# Mutating a nanobody against an S4 domain protein

The target is an RNA-binding S4 domain-containing protein from Actinomycetota, possibly a single domain of it. The binder is a 126-residue nanobody, numbered sequentially along its chain.

Target sequence: MTSEPVIEVPIHDDAIRLGQLLKLSGVVEDGAEARELIQTGRVSVDGEVETRRAHQVAPGSRVELPGVVLTVVHAGTES

Starting nanobody: QVQLVESGGGLVQAGGSLRLSCAASGNLPKFAIYGWYRQTPGSQRELVATILSRKGKVAGNTNYVDSVKGRFTISGDNAKNTVYLQMSSLKPEDTAVYYCNLRMLYTPGGEAYDYWGQGTQVTVSS

Predicted starting complex, target first:
Amino acid sequence: MTSEPVIEVPIHDDAIRLGQLLKLSGVVEDGAEARELIQTGRVSVDGEVETRRAHQVAPGSRVELPGVVLTVVHAGTES
Amino acid sequence: QVQLVESGGGLVQAGGSLRLSCAASGNLPKFAIYGWYRQTPGSQRELVATILSRKGKVAGNTNYVDSVKGRFTISGDNAKNTVYLQMSSLKPEDTAVYYCNLRMLYTPGGEAYDYWGQGTQVTVSS
């Protein structure tokens, strides 16, 4: 059982670019920080390291980065 | 550096309510996760609830462990740099030391960094 914080990130569209997801979640200060984390291999999407900021992430995906997990959900479900 | 001070713990009967407070001070980061954790003797510290802080504004994505959903609410007061945990419908199994946490998500070393409060005891009697 882990104690890693999980942040649910609701999105209105069918997908969001990974870099925009990090910024929307508030886990980074700006786009430069998001780019650095992604491009240095610190971010995984559904268990696979992703280095492209433009990679599309859909509701139901689990995104891991140092110290936190993001779960992408469809807006209006609040689950 | 950041300091976190919890308050509001105590003894309460089952079904009762308490509100915990966590006052944050020092050089607070623009982006962080505030969290409440709890721990009983001999167990790992368990995450209870989280809330995101952006640009000194505590208002955002919240998350709760399943066992407290619908009973606990995490919130914040930006003017006071304070995060709250409103606990209602308390059960004896909620008895624990509750810790406030502030997690900085990206540091120069590329790792998260945690600040912890001293803890406040919550005891729920049956």

The site takes in the target's N-terminal stretch from M1 to E8, a helix end and loop from L24 to E29, L37 and R42, and the turn from L65 to V68. Every structure and outcome here is computed from a model of the interface, and none is measured. Mutations always refer to the nanobody, and each mutant is made from the running best and compared with it.

## CDR3 and the neighbouring loops

L105W+G110F changes CDR3, where L105 rests on target V27 and G110 only grazes target R42 and P66. The mutant comes out ahead in the prediction and becomes the running best. W105 hydrogen-bonds to the backbone of target P66 and lies against G67 and V68, while F110 covers target L37, L65 and P66. Binder L52 gains target I7, and binder Y106 leaves target L37. The rings probably bury nonpolar surface that the smaller residues left open, though their shares cannot be separated here.

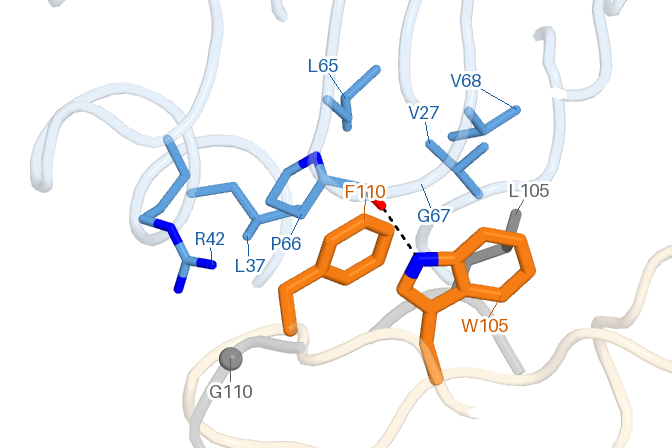
L105W+G110F near target V27, L37, R42 and L65 to V68, with old side chains in gray, new ones in orange and target residues in blue. Throughout, dashed lines are the polar contacts of just the one model drawn; the description keeps to bonds found in a majority of the models.

P29S+V58F alters a CDR1 and a CDR2 residue, neither in steady contact with the target. The pair is predicted to be harmful. The replacements make no steady contact either, so the interface offers no explanation.

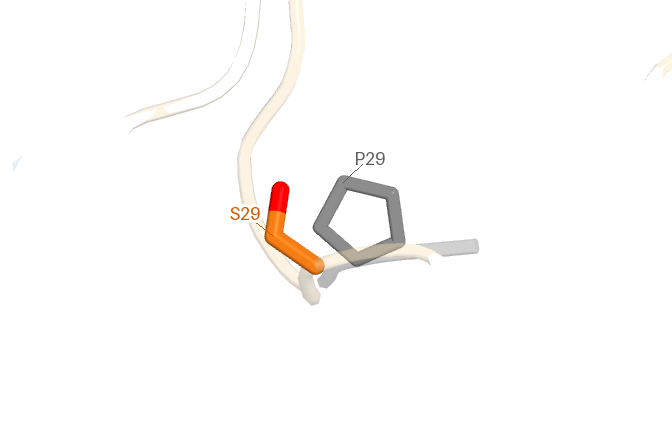
P29S, with no target residue close enough to draw.

F31L+F110I swaps both rings for aliphatic side chains. F31 in CDR1 sits on target I7, G26 and V27, and F110 on target L37, L65 and P66. This mutant falls far behind in the prediction, with no reliable placement on the target. Hydrophobicity alone seems insufficient at one or both positions, where a broad, flat ring may be needed.

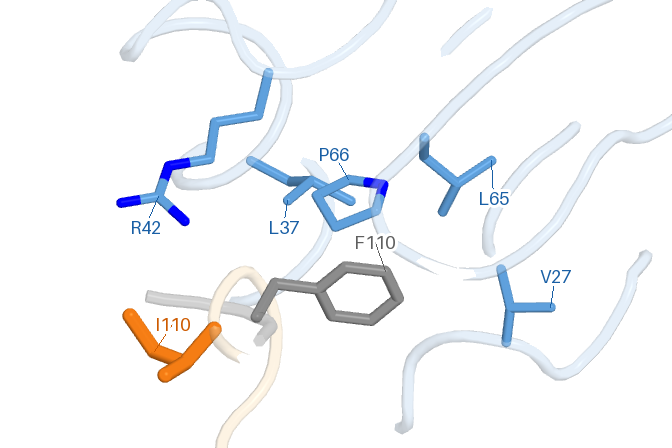
F110I beside target V27, L37, R42, L65 and P66.

In L52F+G109R, the old CDR2 leucine touches target I7, and the CDR3 glycine bonds through its backbone to target R42. The result comes out behind in the prediction. F52 reaches target G26 as well as I7, R109 keeps the backbone bond, and binder T107 picks up target E33. Added contact is no guarantee of improvement, and a positive charge near R42 may be a cost.

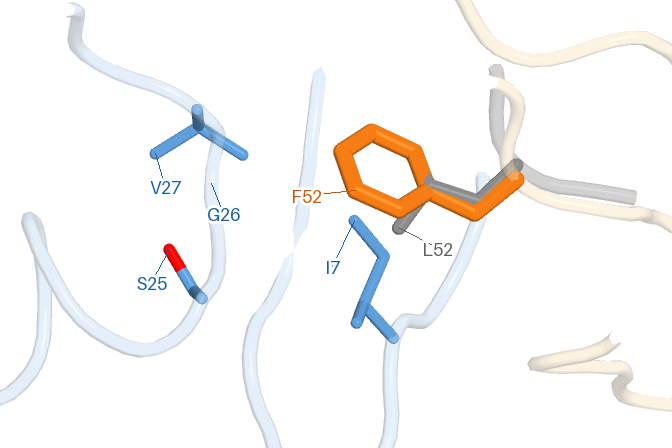
L52F beside target I7, S25, G26 and V27.

I33L+F110Y makes conservative changes to I33, which lies against target P5, I7 and V68, and to F110, on the target's L37 patch. They are predicted to be very harmful, and the complex has no dependable pose. Leucine branches differently from isoleucine, and tyrosine brings a hydroxyl to a nonpolar surface, so either could spoil a close fit.

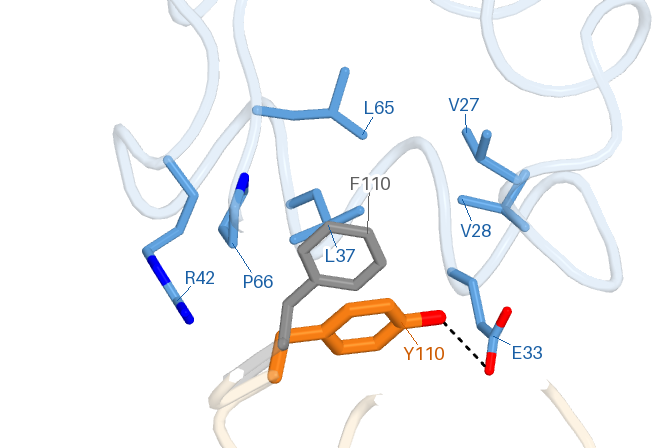
F110Y among target V27, V28, E33, L37, R42, L65 and P66.

P29S+W105L replaces the noncontacting proline along with the tryptophan that bonds to target P66 and covers G67 and V68. The prediction puts it behind. L105 still touches G67 and V68, but has no indole NH to donate to the P66 backbone. Binder F110 loses target L65, binder T50 gains a bond to the backbone of target V6, and S29 makes no steady contact. The missing indole is a plausible cause.

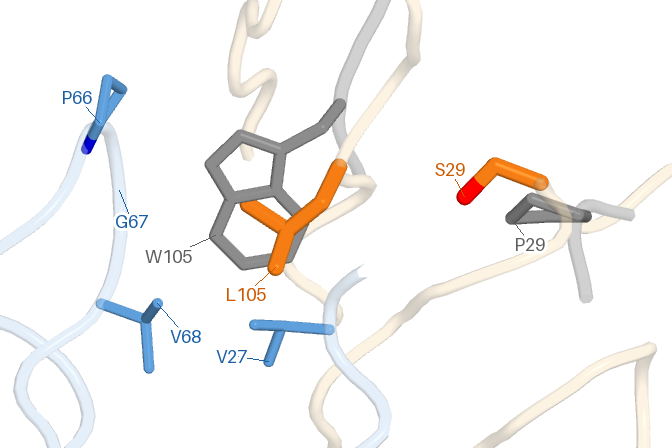
P29S+W105L, with target V27, P66, G67 and V68.

## The edges of the interface

K30R+A112S involves light contacts: K30 brushes target E29, and A112 brushes target P66 and G67. The mutant is predicted to be harmful. R30 forms a salt bridge with E29, while S112 stays as marginal as the alanine. The contacts do not explain the loss, although an exposed salt bridge often earns little because water competes for both charges.

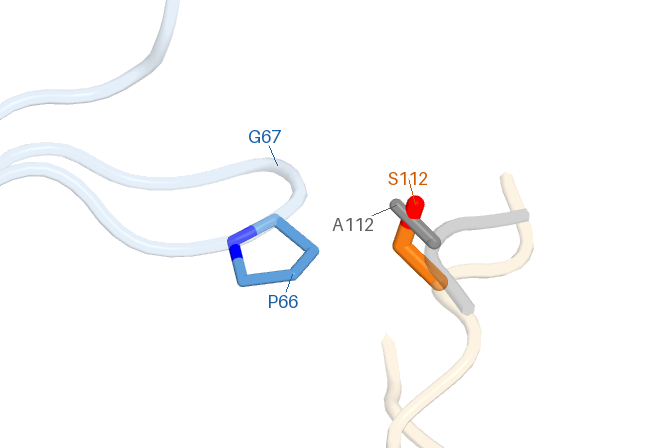
A112S next to target P66 and G67.

P29S by itself changes only the CDR1 proline, which has no steady target partner. It is predicted to be helpful, and S29 joins the running best. Serine finds no partner either, and binder I33 and R103 lose their packing on target V68 and G67, respectively. Any benefit is presumably indirect, perhaps from a freer CDR1 backbone. The result also points to V58F and W105L as the liabilities in the earlier pairs with P29S.

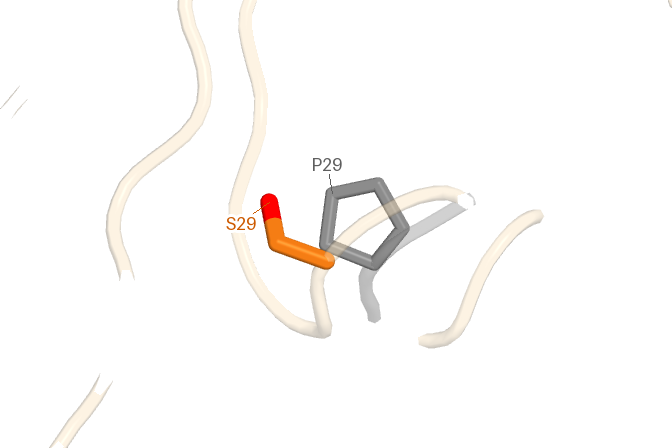
P29S alone, with no target residue near enough to appear.

A32N+L52F changes an alanine with no steady contact and the leucine on target I7. It lands far behind in the prediction and has no convincing bound arrangement. F52 was compatible with a pose earlier, so suspicion falls on N32, which may disturb the loop between binder F31 and I33, but the mutation is not isolated.

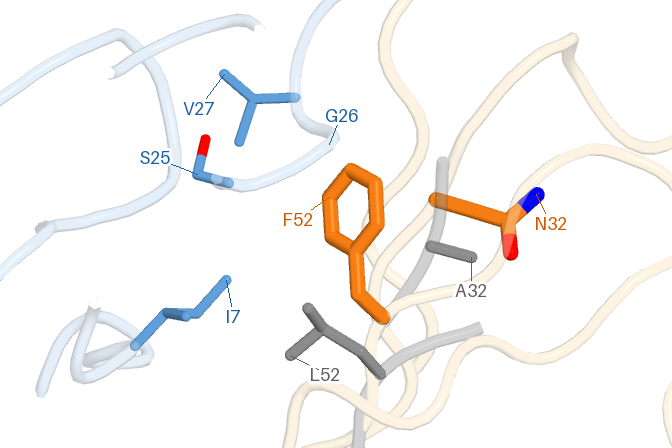
A32N+L52F, with target I7, S25, G26 and V27.

## The face around target I7 and G26

F31I+T50S replaces the ring on target I7, G26 and V27, and a CDR2 threonine that skims target P5 and V6. The combination is predicted to be very harmful. I31 shifts to target V27, V28 and E29, and S50 bonds to the backbone of target V6. Binder I33 gains target V68 and framework Y37 meets target T2 and S3, but binder G109 loses R42 and F110 loses L65. The nanobody appears to settle differently, possibly because isoleucine cannot span the ring's site.

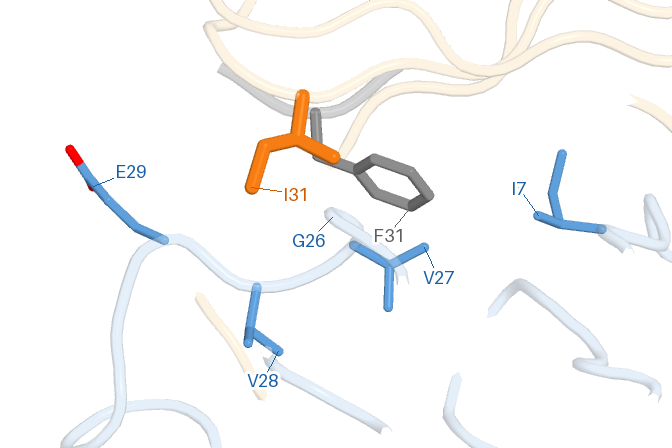
F31I beside target I7 and G26 to E29.

R54S+R103N removes a pair of arginines. R54 bonds to the backbone of target S25 and rests on G26, while R103 forms a salt bridge with target E4 and bonds to the G67 backbone. In the prediction, this mutant comes out far behind. S54 bonds to the G26 backbone instead, and N103 merely touches target P5. Binder W105 trades its bond to target P66 for one to V27 and leaves G67, and binder F31 moves from target I7 toward V28. Short, neutral side chains probably cannot replace the arginines' reach and charge.

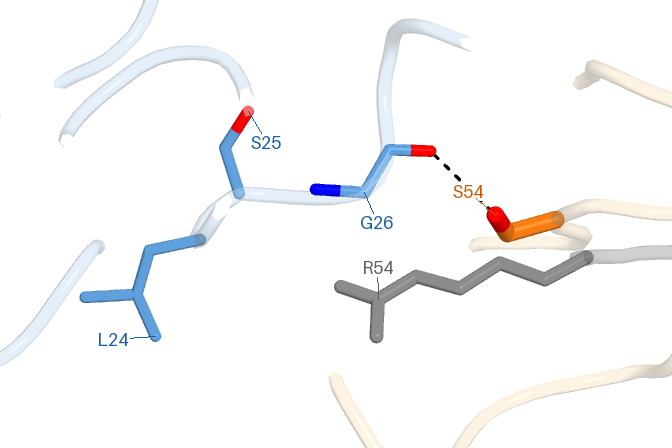
R54S near target L24, S25 and G26.

L52I exchanges the leucine on target I7 for its isomer. The change is predicted to be harmful. I52 still touches I7, and binder I33 regains target V68, so no lost contact accounts for it. Branching next to the backbone may suit this position less well.

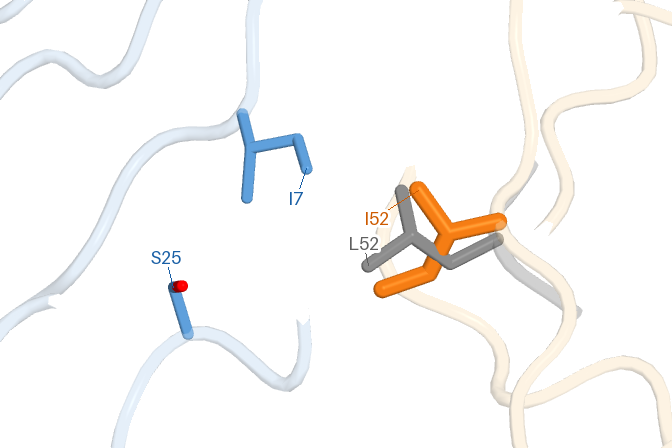
L52I with target I7 and S25.

L52M+R54I alters the same leucine, along with the arginine that meets target S25 and G26. The mutant trails the running best in the prediction. M52 keeps I7 and I54 keeps G26, but the bond to the S25 backbone disappears. Binder F31 loses target I7 and G26, while framework Y37, Q44 and R45 pick up target M1 and T2. Contacts with a probably flexible terminus seem a poor exchange for central ones.

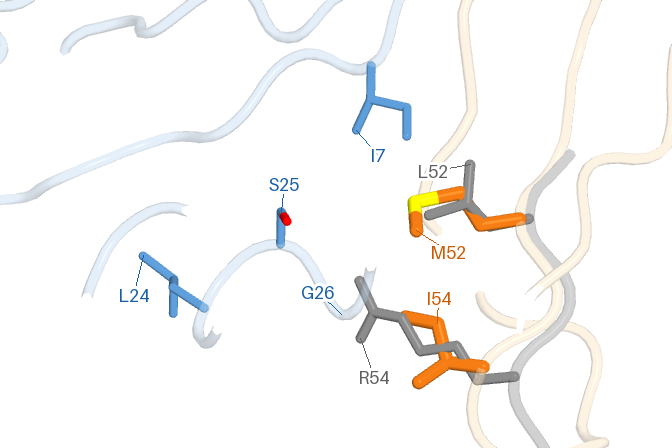
L52M+R54I, with target I7, L24, S25 and G26.

## The P66 turn and the charged rim

M104D+W105L changes a methionine without steady contact and the tryptophan on target P66, G67 and V68. It is predicted to be very harmful. As before, L105 retains G67 and V68 without the P66 bond, and binder F110 loses target L65. Extra packing by binder I33 and R103 does not compensate. D104 has no steady partner, but its charge may unsettle CDR3 or be unwelcome near an acidic target.

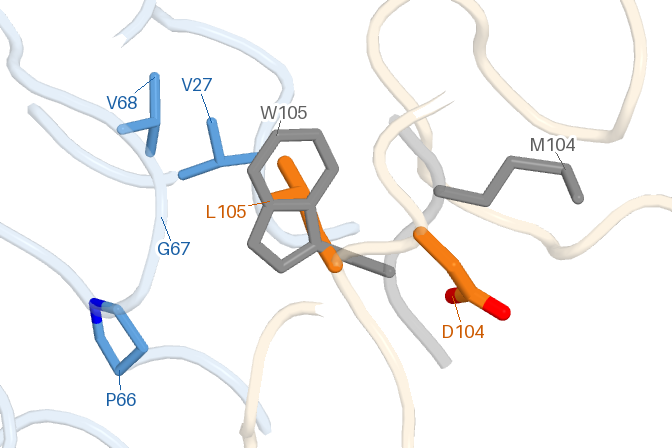
M104D+W105L, with target V27, P66, G67 and V68.

K30R+K55H concerns the lysines near target E29. In the current model, K30 packs against it and forms a salt bridge, while K55 only grazes it. The prediction places this mutant behind. R30 turns to a salt bridge with target E33, H55 packs against E29 and hydrogen-bonds to it, and binder I33 and L52 add packing. The contacts give no clear reason, though both mutants carrying R30 have lost ground.

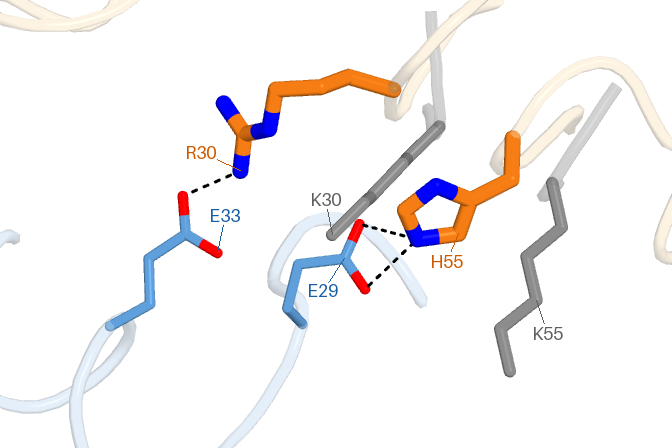
K30R+K55H near target E29 and E33.

R103K+G109W replaces the arginine linking target E4 and G67, and the glycine whose backbone bonds to target R42. The pair is predicted to be harmful. K103 lies against target P5 and G67 without the salt bridge or hydrogen bond, and W109 hardly reaches R42. Binder F110 loses target L65, while binder I33 and Y37 gain contacts. Lysine probably lacks the geometry to bridge both partners, and tryptophan may reshape the loop.

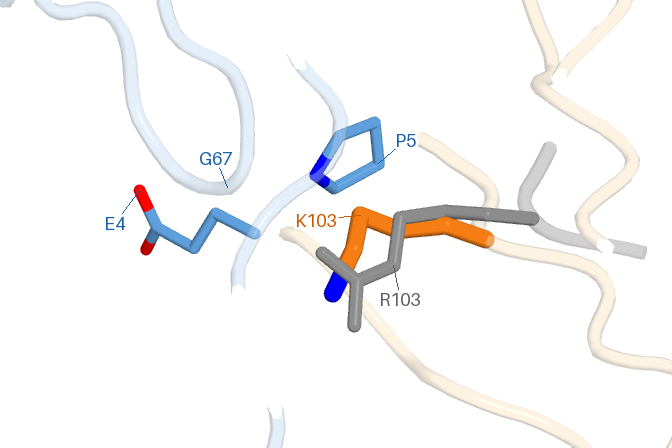
R103K beside target E4, P5 and G67.

K30S+Y106S shortens the lysine that forms a salt bridge with target E29 and a CDR3 tyrosine that now has no steady contact. This mutant comes out ahead in the prediction, and both serines enter the running best. S30 hydrogen-bonds to E29, S106 has no steady partner, and binder F31 extends onto target V68. Trimming bulk at the edges may let the central ring settle better, but neither mutation can be credited alone.

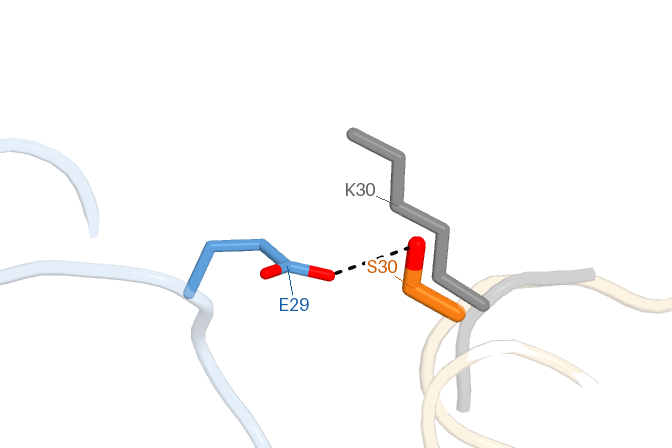
K30S next to target E29.

F31E+E111M puts a charge in place of the ring on target I7, G26, V27 and V68, and removes the glutamate that forms a salt bridge with target R42. It is predicted to be very harmful, and no trustworthy pose emerges. A carboxylate on a nonpolar patch and a lost charge pair could each contribute.

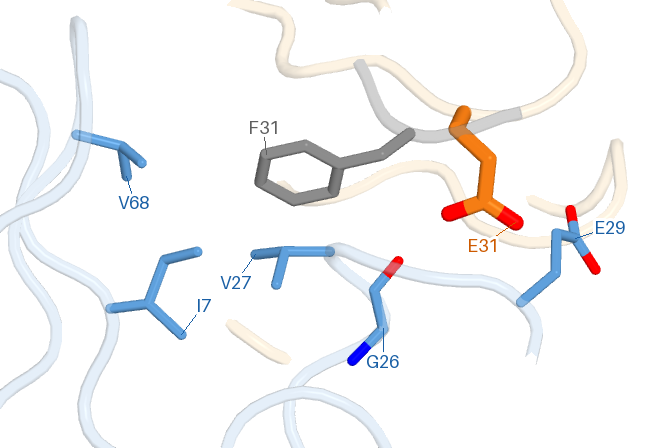
F31E laid onto the earlier design's pose, with target I7, G26, V27, E29 and V68.

## What this target wants from a binder

The best design carries P29S+K30S+L105W+Y106S+G110F. It comes out far ahead of the start in the prediction, with a moderately confident modelled interface.

Final nanobody: QVQLVESGGGLVQAGGSLRLSCAASGNLSSFAIYGWYRQTPGSQRELVATILSRKGKVAGNTNYVDSVKGRFTISGDNAKNTVYLQMSSLKPEDTAVYYCNLRMWSTPGFEAYDYWGQGTQVTVSS

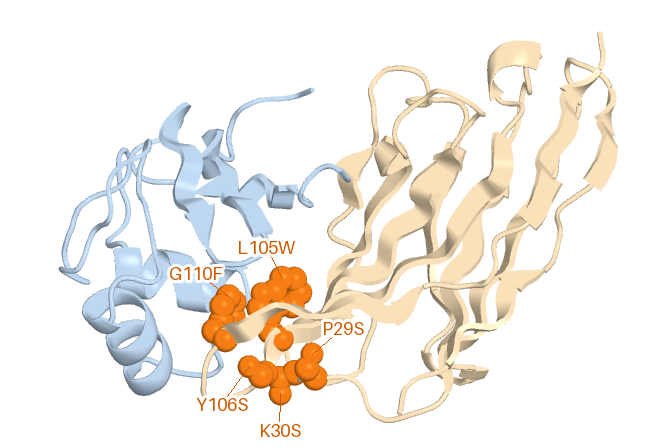
The whole final complex, with the target in pale blue, the nanobody in pale orange and the side chains that differ from the start as orange spheres.

The predictions favor an aromatic core. Binder F31 covers target I7, G26, V27 and V68, and F110 covers target V27, L37, L65 and P66. W105 combines packing on target G67 and V68 with a hydrogen bond to the P66 backbone, and I33 fills in against target P5 and I7. Every mutant that replaces F31 or F110 falls far behind, although each also carries another mutation.

Around that core, the predictions favor well-placed polar partners: binder R103 for target E4 and the G67 backbone, R54 for the S25 backbone, and E111 and the G109 backbone for target R42. At the edges they favor serine at binder position 29, serines at 30 and 106 taken together, and leucine at 52.

The changes to avoid, on this computed evidence, are replacing the core rings even with similar side chains, shortening the arginines, and adding bulk or charge at the margins just to collect more contacts.